# Antibody Fv design against a Flavobacteriia cytochrome c domain-containing protein

The target is a cytochrome c domain-containing protein from Flavobacteriia.

Target sequence: MKTKLTTLAFIFLTLIWTSCSDSDNDEITPDPPPTSGDVTYTNSIKSIVSGNCLSCHGSSPTNGAPMSLTTYTMVKDAALNRGLITLVENGTMPKDGSLSTAQKKAFSDWKSDGYLE

Starting Fv, numbered sequentially along each chain: VH: EVQLVESGGGLVQPGGSLRLSCAASGFTLSDYYMHWVRQAPGKGLEWVGWINAGYSGTNYADSVKGRFTISADTSKNTAYLQMNSLRAEDTAVYYCARDGYTSSPSTISSREDYYWGQGTLVTVSS VL: DIQMTQSPSSLSASVGDRVTITCRASQDIDHFLAWYQQKPGKAPKLLIYSADNLKSGVPSRFSGSGSGTDFTLTISSLQPEDFATYYCQQQLLLPWTFGQGTKVEIK

All structures and binding effects described here are computed, and none has been measured.

## Round 1

Leucine in place of heavy-chain Arg111, in CDR-H3, is predicted to improve binding. Both side chains rest against target Asn81, while light-chain Asp30 and Leu93 lose nonpolar contact with target Thr86 and Leu87, respectively. These changes do not explain the gain, but removing a positive charge near target Arg82 may help. The variant becomes the current lead.

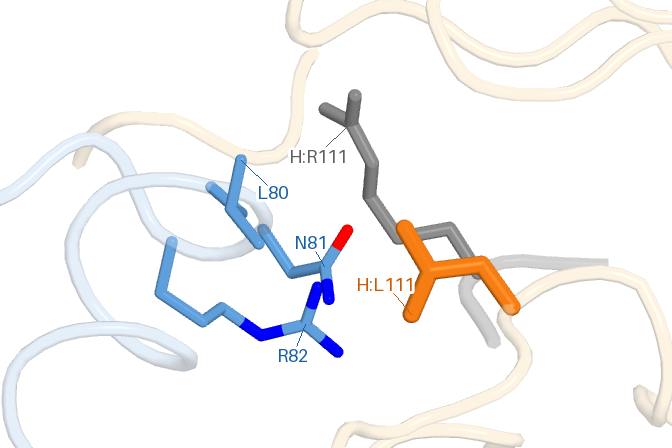
Leucine in place of heavy-chain Arg111 near target Leu80, Asn81 and Arg82, with the old side chain gray, the new one orange and target residues blue. Only one of the repeated predictions is pictured each time, with dashes for its possible hydrogen bonds; a bond that most other predictions lack is treated as absent in the text.

## Round 2

Three heavy-chain substitutions, serine in place of Tyr55, proline in place of Leu111 and phenylalanine in place of Tyr114, are together predicted to impair binding. In CDR-H2, Tyr55 lies against target Pro61 and hydrogen-bonds to the Pro66 backbone, and the shorter serine does neither. Proline still meets target Asn81, position 114 stays off the interface, and the Fv settles differently. Losing the tyrosine contacts is a plausible cause, though untested alone. The lead is unchanged.

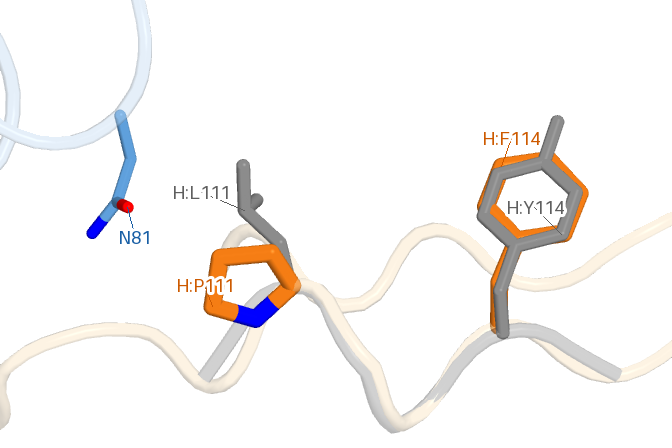
Proline in place of heavy-chain Leu111 and phenylalanine in place of Tyr114, with target Asn81 and the old binder overlaid on the new pose.

## Round 3

Valine in place of heavy-chain Pro105, in CDR-H3, is predicted to be deleterious. The proline touches target Met74, and its backbone hydrogen-bonds to Thr71. Valine keeps neither interaction, and heavy-chain Tyr101 and Asn59 lose contact with target Met67 and Gly64, respectively. A beta-branched side chain may favor a loop shape that fits less well. Proline stays.

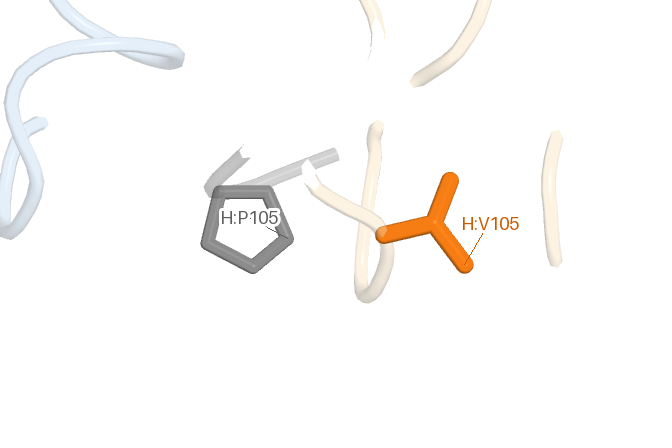
Valine in place of heavy-chain Pro105, with the old binder overlaid on the new pose and no target residue near enough to draw.

## Round 4

Aspartate in place of heavy-chain Ser103, also in CDR-H3, is predicted to be neutral. Like the serine, it only grazes target Met74, so the added charge appears to find no partner. It is not carried forward.

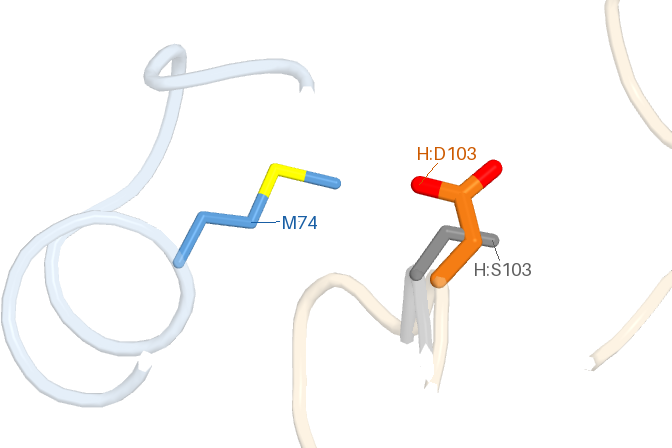
Aspartate in place of heavy-chain Ser103, shown with target Met74.

## Round 5

Asparagine in place of heavy-chain Ser103 is predicted to boost binding. Where serine only brushes target Met74, asparagine lies against Met67 and hydrogen-bonds to the Ser68 backbone. Aspartate is similar in size but makes neither contact, which suggests that the neutral amide, able to donate a hydrogen bond, is what suits this target loop. Asn103 joins Leu111 in the current lead.

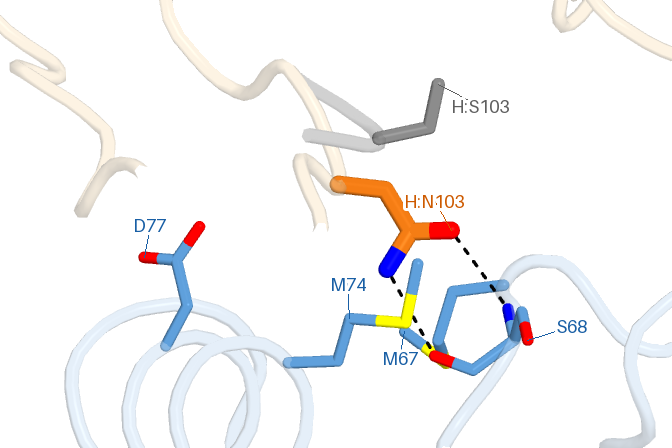
Asparagine in place of heavy-chain Ser103, with target Met67, Ser68, Met74 and Asp77.

## Round 6

Leucine in place of light-chain Phe32, in CDR-L1, is predicted to be harmful. The ring covers target Asn81, Arg82 and Gly83 at the end of a helix, whereas leucine misses Gly83. Light-chain Leu92 also loses target Thr86, and new contacts from light-chain His31 and Leu93 do not compensate. A broad, flat side chain probably fits better over the backbone that glycine leaves exposed. The lead keeps Phe32.

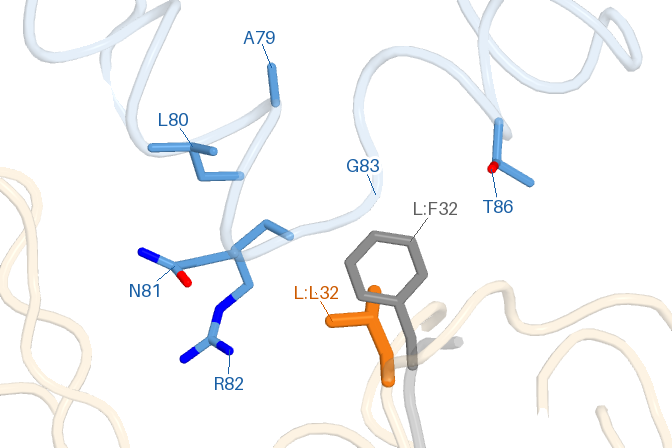
Leucine in place of light-chain Phe32, alongside target Leu80, Asn81, Arg82 and Gly83.

## Round 7

Arginine in place of heavy-chain Asn52, threonine in place of heavy-chain Ser106 and phenylalanine in place of light-chain Leu94 are jointly predicted to be advantageous. In CDR-L3, Phe94 reaches target Pro66, which the leucine does not. Arg52 gives up the asparagine's faint contact with that proline, Thr106 skims target Thr73 just as serine does, and heavy-chain Asn59 loses its hydrogen bond to target Gly64.

Aromatic rings pair well with proline, making Phe94 an attractive explanation, but its contribution is not isolated. All three substitutions enter the current lead.

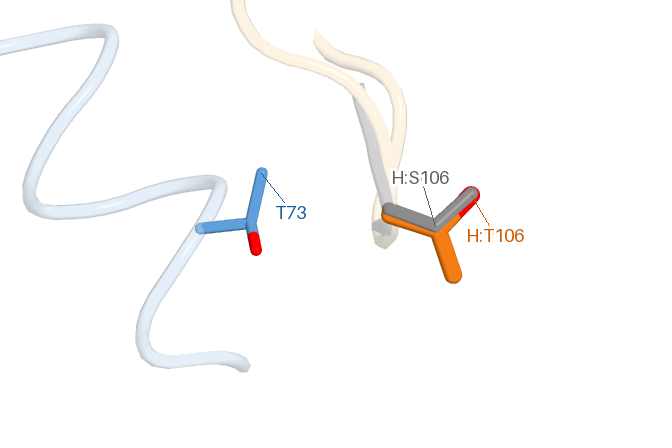
Threonine in place of heavy-chain Ser106, shown with target Thr73.

## Round 8

The heavy chain takes arginine in place of Ser56, serine in place of Asn103 and glycine in place of Ser104, a set predicted to diminish binding sharply. Ser56 hydrogen-bonds to the backbone of target Pro61, and arginine does not. Restoring Ser103 forfeits the contacts with target Met67 and Ser68, while position 104 remains marginal to the interface. Heavy-chain Pro105 and Ile108 also let go of target Thr71 and Thr73, respectively. Undoing round 5 probably accounts for part of the loss, and the set is dropped.

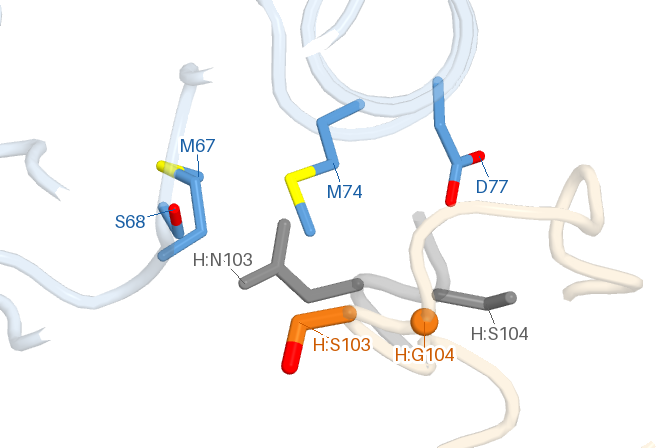
Serine in place of heavy-chain Asn103 and glycine in place of Ser104, with target Met67, Ser68, Met74 and Asp77.

## Round 9

Methionine in place of heavy-chain Ser104 is predicted to be severely damaging. Either residue makes only glancing contact with target Thr73 and Met74, so the contacts offer no explanation. Serine may help shape CDR-H3, which would also fit the result for the glycine-containing set in round 8. Ser104 remains.

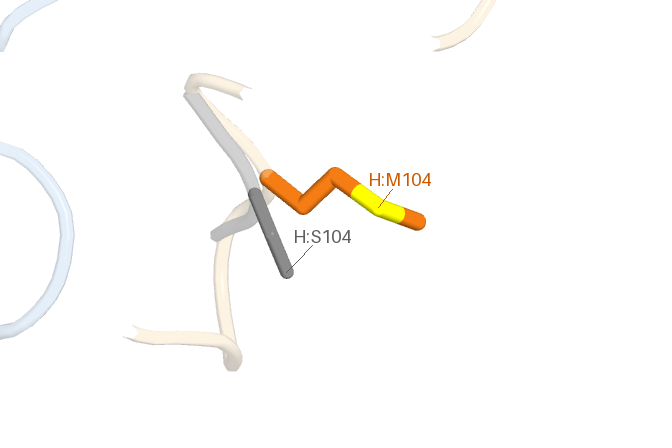
Methionine in place of heavy-chain Ser104, with no target residue within drawing range.

## Round 10

With serine in place of light-chain Asp30, in CDR-L1, the change is predicted to be harmless. Aspartate hydrogen-bonds to target Thr86 and forms a salt bridge with Lys111. Serine retains only a light touch on Thr86, while light-chain Phe32 gains target Leu80. The lost polar interactions may be worth little because water competes for them. The lead keeps Asp30.

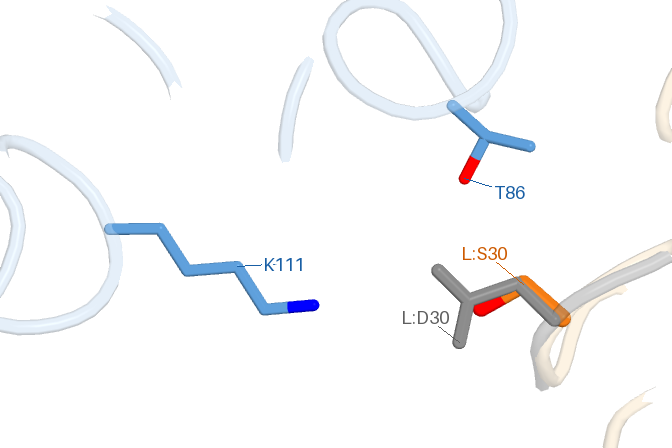
Serine in place of light-chain Asp30, with target Thr86 and Lys111.

## Round 11

Isoleucine in place of light-chain Leu92, in CDR-L3, is predicted to be tolerated. Both isomers sit against target Gly83, Thr86 and Leu87, so this patch seems to accept either nonpolar shape. Added contacts from heavy-chain Asn103 to target Met74 and from light-chain Phe32 to target Leu80 bring no clear benefit. Leu92 is retained.

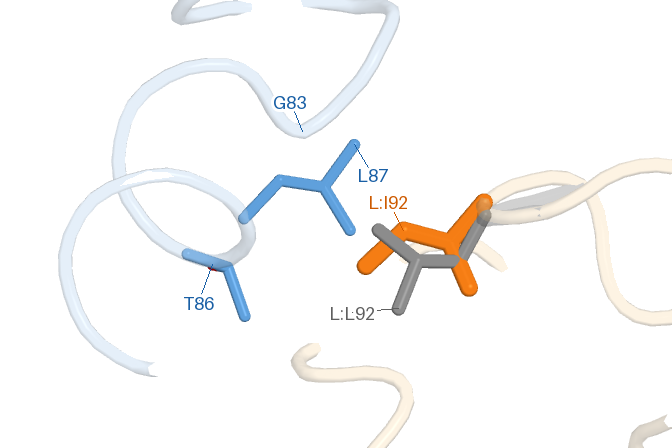
Isoleucine in place of light-chain Leu92 beside target Gly83, Thr86 and Leu87, with the old binder overlaid on the new pose.

## Round 12

Arginine in place of heavy-chain Tyr101, in CDR-H3, is predicted to impair binding greatly. Tyrosine spans target Met67, Asp77, Asn81 and Arg82, bridging loop and helix. Arginine hydrogen-bonds to the Asn81 backbone but abandons Met67 and Asp77 and brings its positive charge close to Arg82. The Fv moves, separating heavy-chain Tyr55 from target Pro61 and light-chain Trp96 from target Arg82. Loss of the ring and charge repulsion probably both contribute. Tyr101 stays.

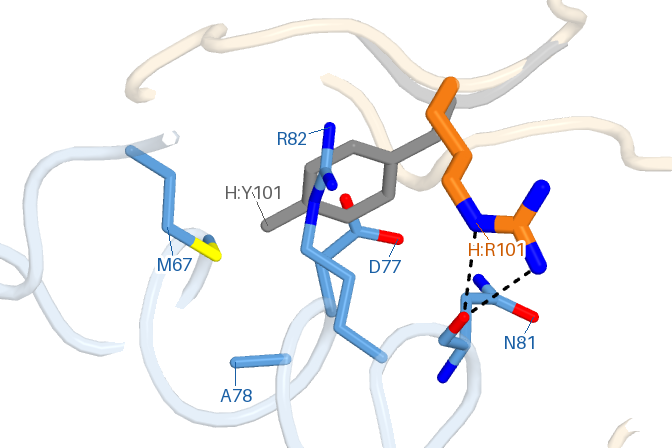
Arginine in place of heavy-chain Tyr101, among target Met67, Asp77, Asn81 and Arg82.

## Round 13

Glutamate in place of heavy-chain Gly57, leucine in place of heavy-chain Ser109 and threonine in place of light-chain Asp30 are collectively predicted to be highly deleterious. The variant cannot be placed reliably on the target, so its contacts are unknown. In the lead, Gly57 just reaches target Gly64, Ser109 hydrogen-bonds to target Asp77, and Asp30 engages target Thr86 and Lys111. Leucine has no hydroxyl to offer Asp77 and glutamate adds bulk, but neither can be singled out. None is adopted.

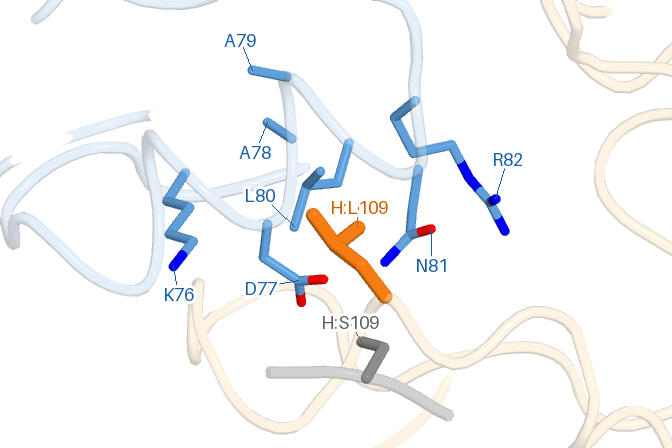
Leucine in place of heavy-chain Ser109 near target Lys76, Asp77, Leu80 and Asn81, with the variant overlaid on the earlier design's pose.

## Round 14

In the heavy chain, glycine in place of Tyr55, arginine in place of Ser109 and asparagine in place of Leu111 are predicted to be very harmful in combination. Glycine loses target Pro61, and arginine loses the hydrogen bonds to target Asp77 despite its complementary charge. Asn111 adds a hydrogen bond to target Asn81.

The Fv repositions, with light-chain Phe32 and Trp96 leaving target Arg82, while heavy-chain Asn111 and light-chain Phe94 meet the target's N-terminal Phe10 and Thr14, respectively. These new contacts apparently cannot replace the old ones. The lead stands.

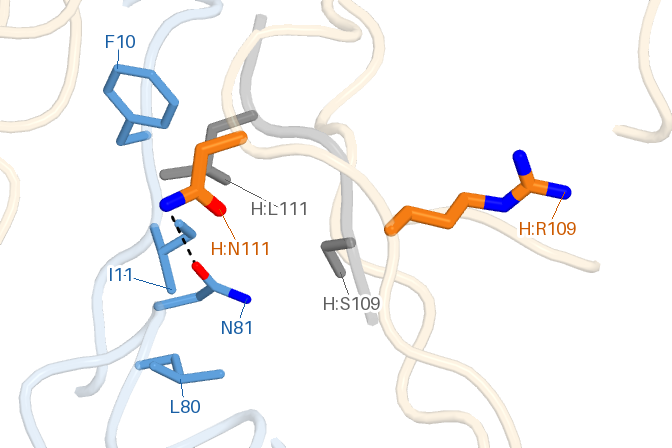
Asparagine in place of heavy-chain Leu111 and arginine in place of Ser109, with target Phe10, Ile11, Leu80 and Asn81 and the old binder overlaid on the new pose.

## Round 15

Combining asparagine in place of heavy-chain Tyr101, threonine in place of heavy-chain Ser109 and glutamate in place of light-chain Asp30 is predicted to diminish binding substantially. Threonine preserves the hydrogen bonds to target Asp77, and glutamate preserves the polar links to target Thr86 and Lys111. Asn101, however, keeps only target Arg82 from the tyrosine's footprint, and light-chain Trp96 loses that arginine. Given round 12, the missing ring is the likeliest cause, though it is not isolated here. The set is discarded.

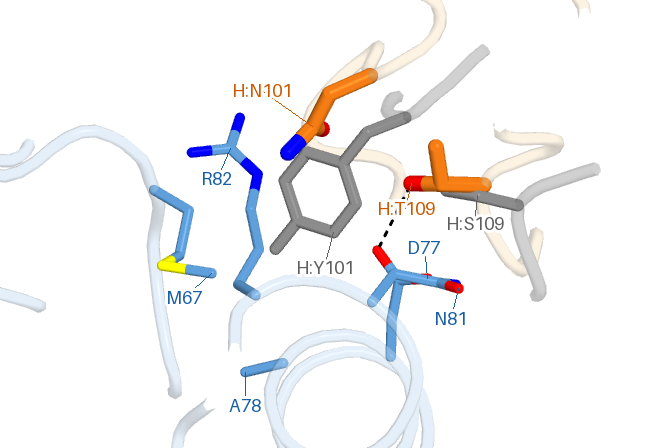
Asparagine in place of heavy-chain Tyr101 and threonine in place of Ser109, with target Met67, Asp77, Asn81 and Arg82.

## Round 16

Serine in place of heavy-chain Pro105, tryptophan in place of light-chain Phe32 and aspartate in place of light-chain Trp96 are together predicted to be neutral. Ser105 trades target Thr71 and Met74 for a backbone hydrogen bond to Thr73. Trp32 still covers target Asn81 and Gly83, leaves Arg82, and hydrogen-bonds to the Leu80 backbone.

In CDR-L3, Asp96 replaces the tryptophan's contact with target Arg82 with a salt bridge, while heavy-chain Asp99 loses its own. Light-chain Gln91 and Phe94 also reach the arginine, which seems to exchange partners without net benefit. The lead is unchanged.

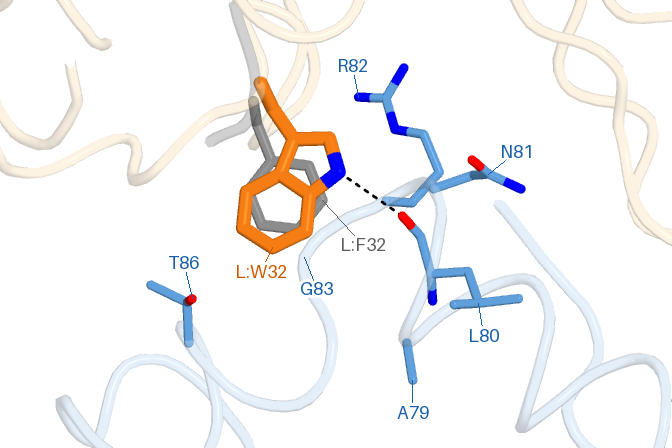
Tryptophan in place of light-chain Phe32, beside target Leu80, Asn81, Arg82 and Gly83.

## Round 17

On its own, serine in place of heavy-chain Pro105 is predicted to be tolerated. It loses target Met74 but keeps the backbone hydrogen bond to Thr71 and adds one to Thr73. Set against valine in round 3, this suggests that anchoring the loop backbone matters more than the proline ring itself. The substitution is not carried forward.

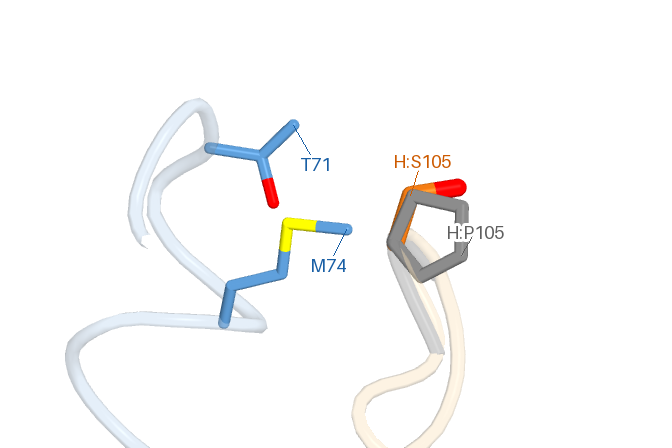
Serine in place of heavy-chain Pro105, with target Thr71 and Met74.

## The final design

The best design is the lead from round 7, carrying heavy-chain Arg52, Asn103, Thr106 and Leu111 and light-chain Phe94. Its interface is modelled with confidence, and it is predicted to bind far better than the starting Fv.

Final sequence: VH: EVQLVESGGGLVQPGGSLRLSCAASGFTLSDYYMHWVRQAPGKGLEWVGWIRAGYSGTNYADSVKGRFTISADTSKNTAYLQMNSLRAEDTAVYYCARDGYTNSPTTISSLEDYYWGQGTLVTVSS VL: DIQMTQSPSSLSASVGDRVTITCRASQDIDHFLAWYQQKPGKAPKLLIYSADNLKSGVPSRFSGSGSGTDFTLTISSLQPEDFATYYCQQQLLFPWTFGQGTKVEIK

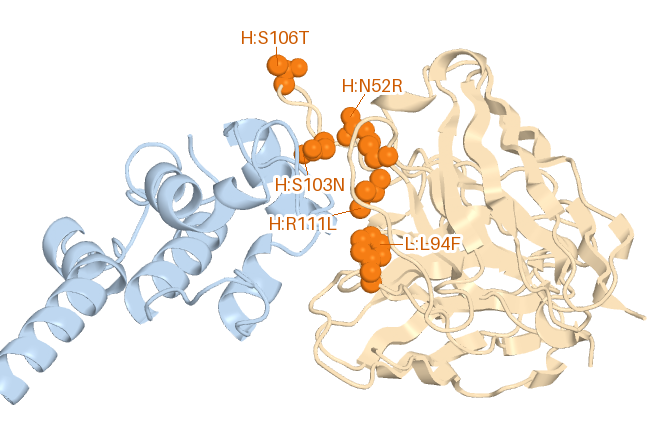
The whole final complex, with the target pale blue, the binder pale orange and the side chains that differ from the start as orange spheres.

## What the predictions favor for this target

CDR-H3 carries the center of the interface. The predictions favor heavy-chain Tyr101 between target Met67 and the Asp77–Arg82 stretch, a neutral amide at heavy-chain 103 for the Ser68 backbone, and leucine over arginine at heavy-chain 111. Heavy-chain 104 is best left as serine, while 105 accepts proline or serine. A small hydroxyl side chain at heavy-chain 109 keeps the hydrogen bonds to target Asp77, although this position is varied only in combinations.

Around that center, target Pro61 and Pro66 are met by aromatic rings from heavy-chain Tyr33, Trp50 and Tyr55 and light-chain Phe94, whose individual contributions are untested. Target Gly83 favors an aromatic residue at light-chain 32, and Thr86 and Leu87 accept leucine or isoleucine at light-chain 92. Target Arg82 has an acidic partner in heavy-chain Asp99, whereas the salt bridge from light-chain Asp30 to target Lys111 appears dispensable.

The predictions argue against placing positive charge near target Arg82, removing the rings of heavy-chain Tyr101 or light-chain Phe32, and introducing methionine at heavy-chain 104 or valine at heavy-chain 105.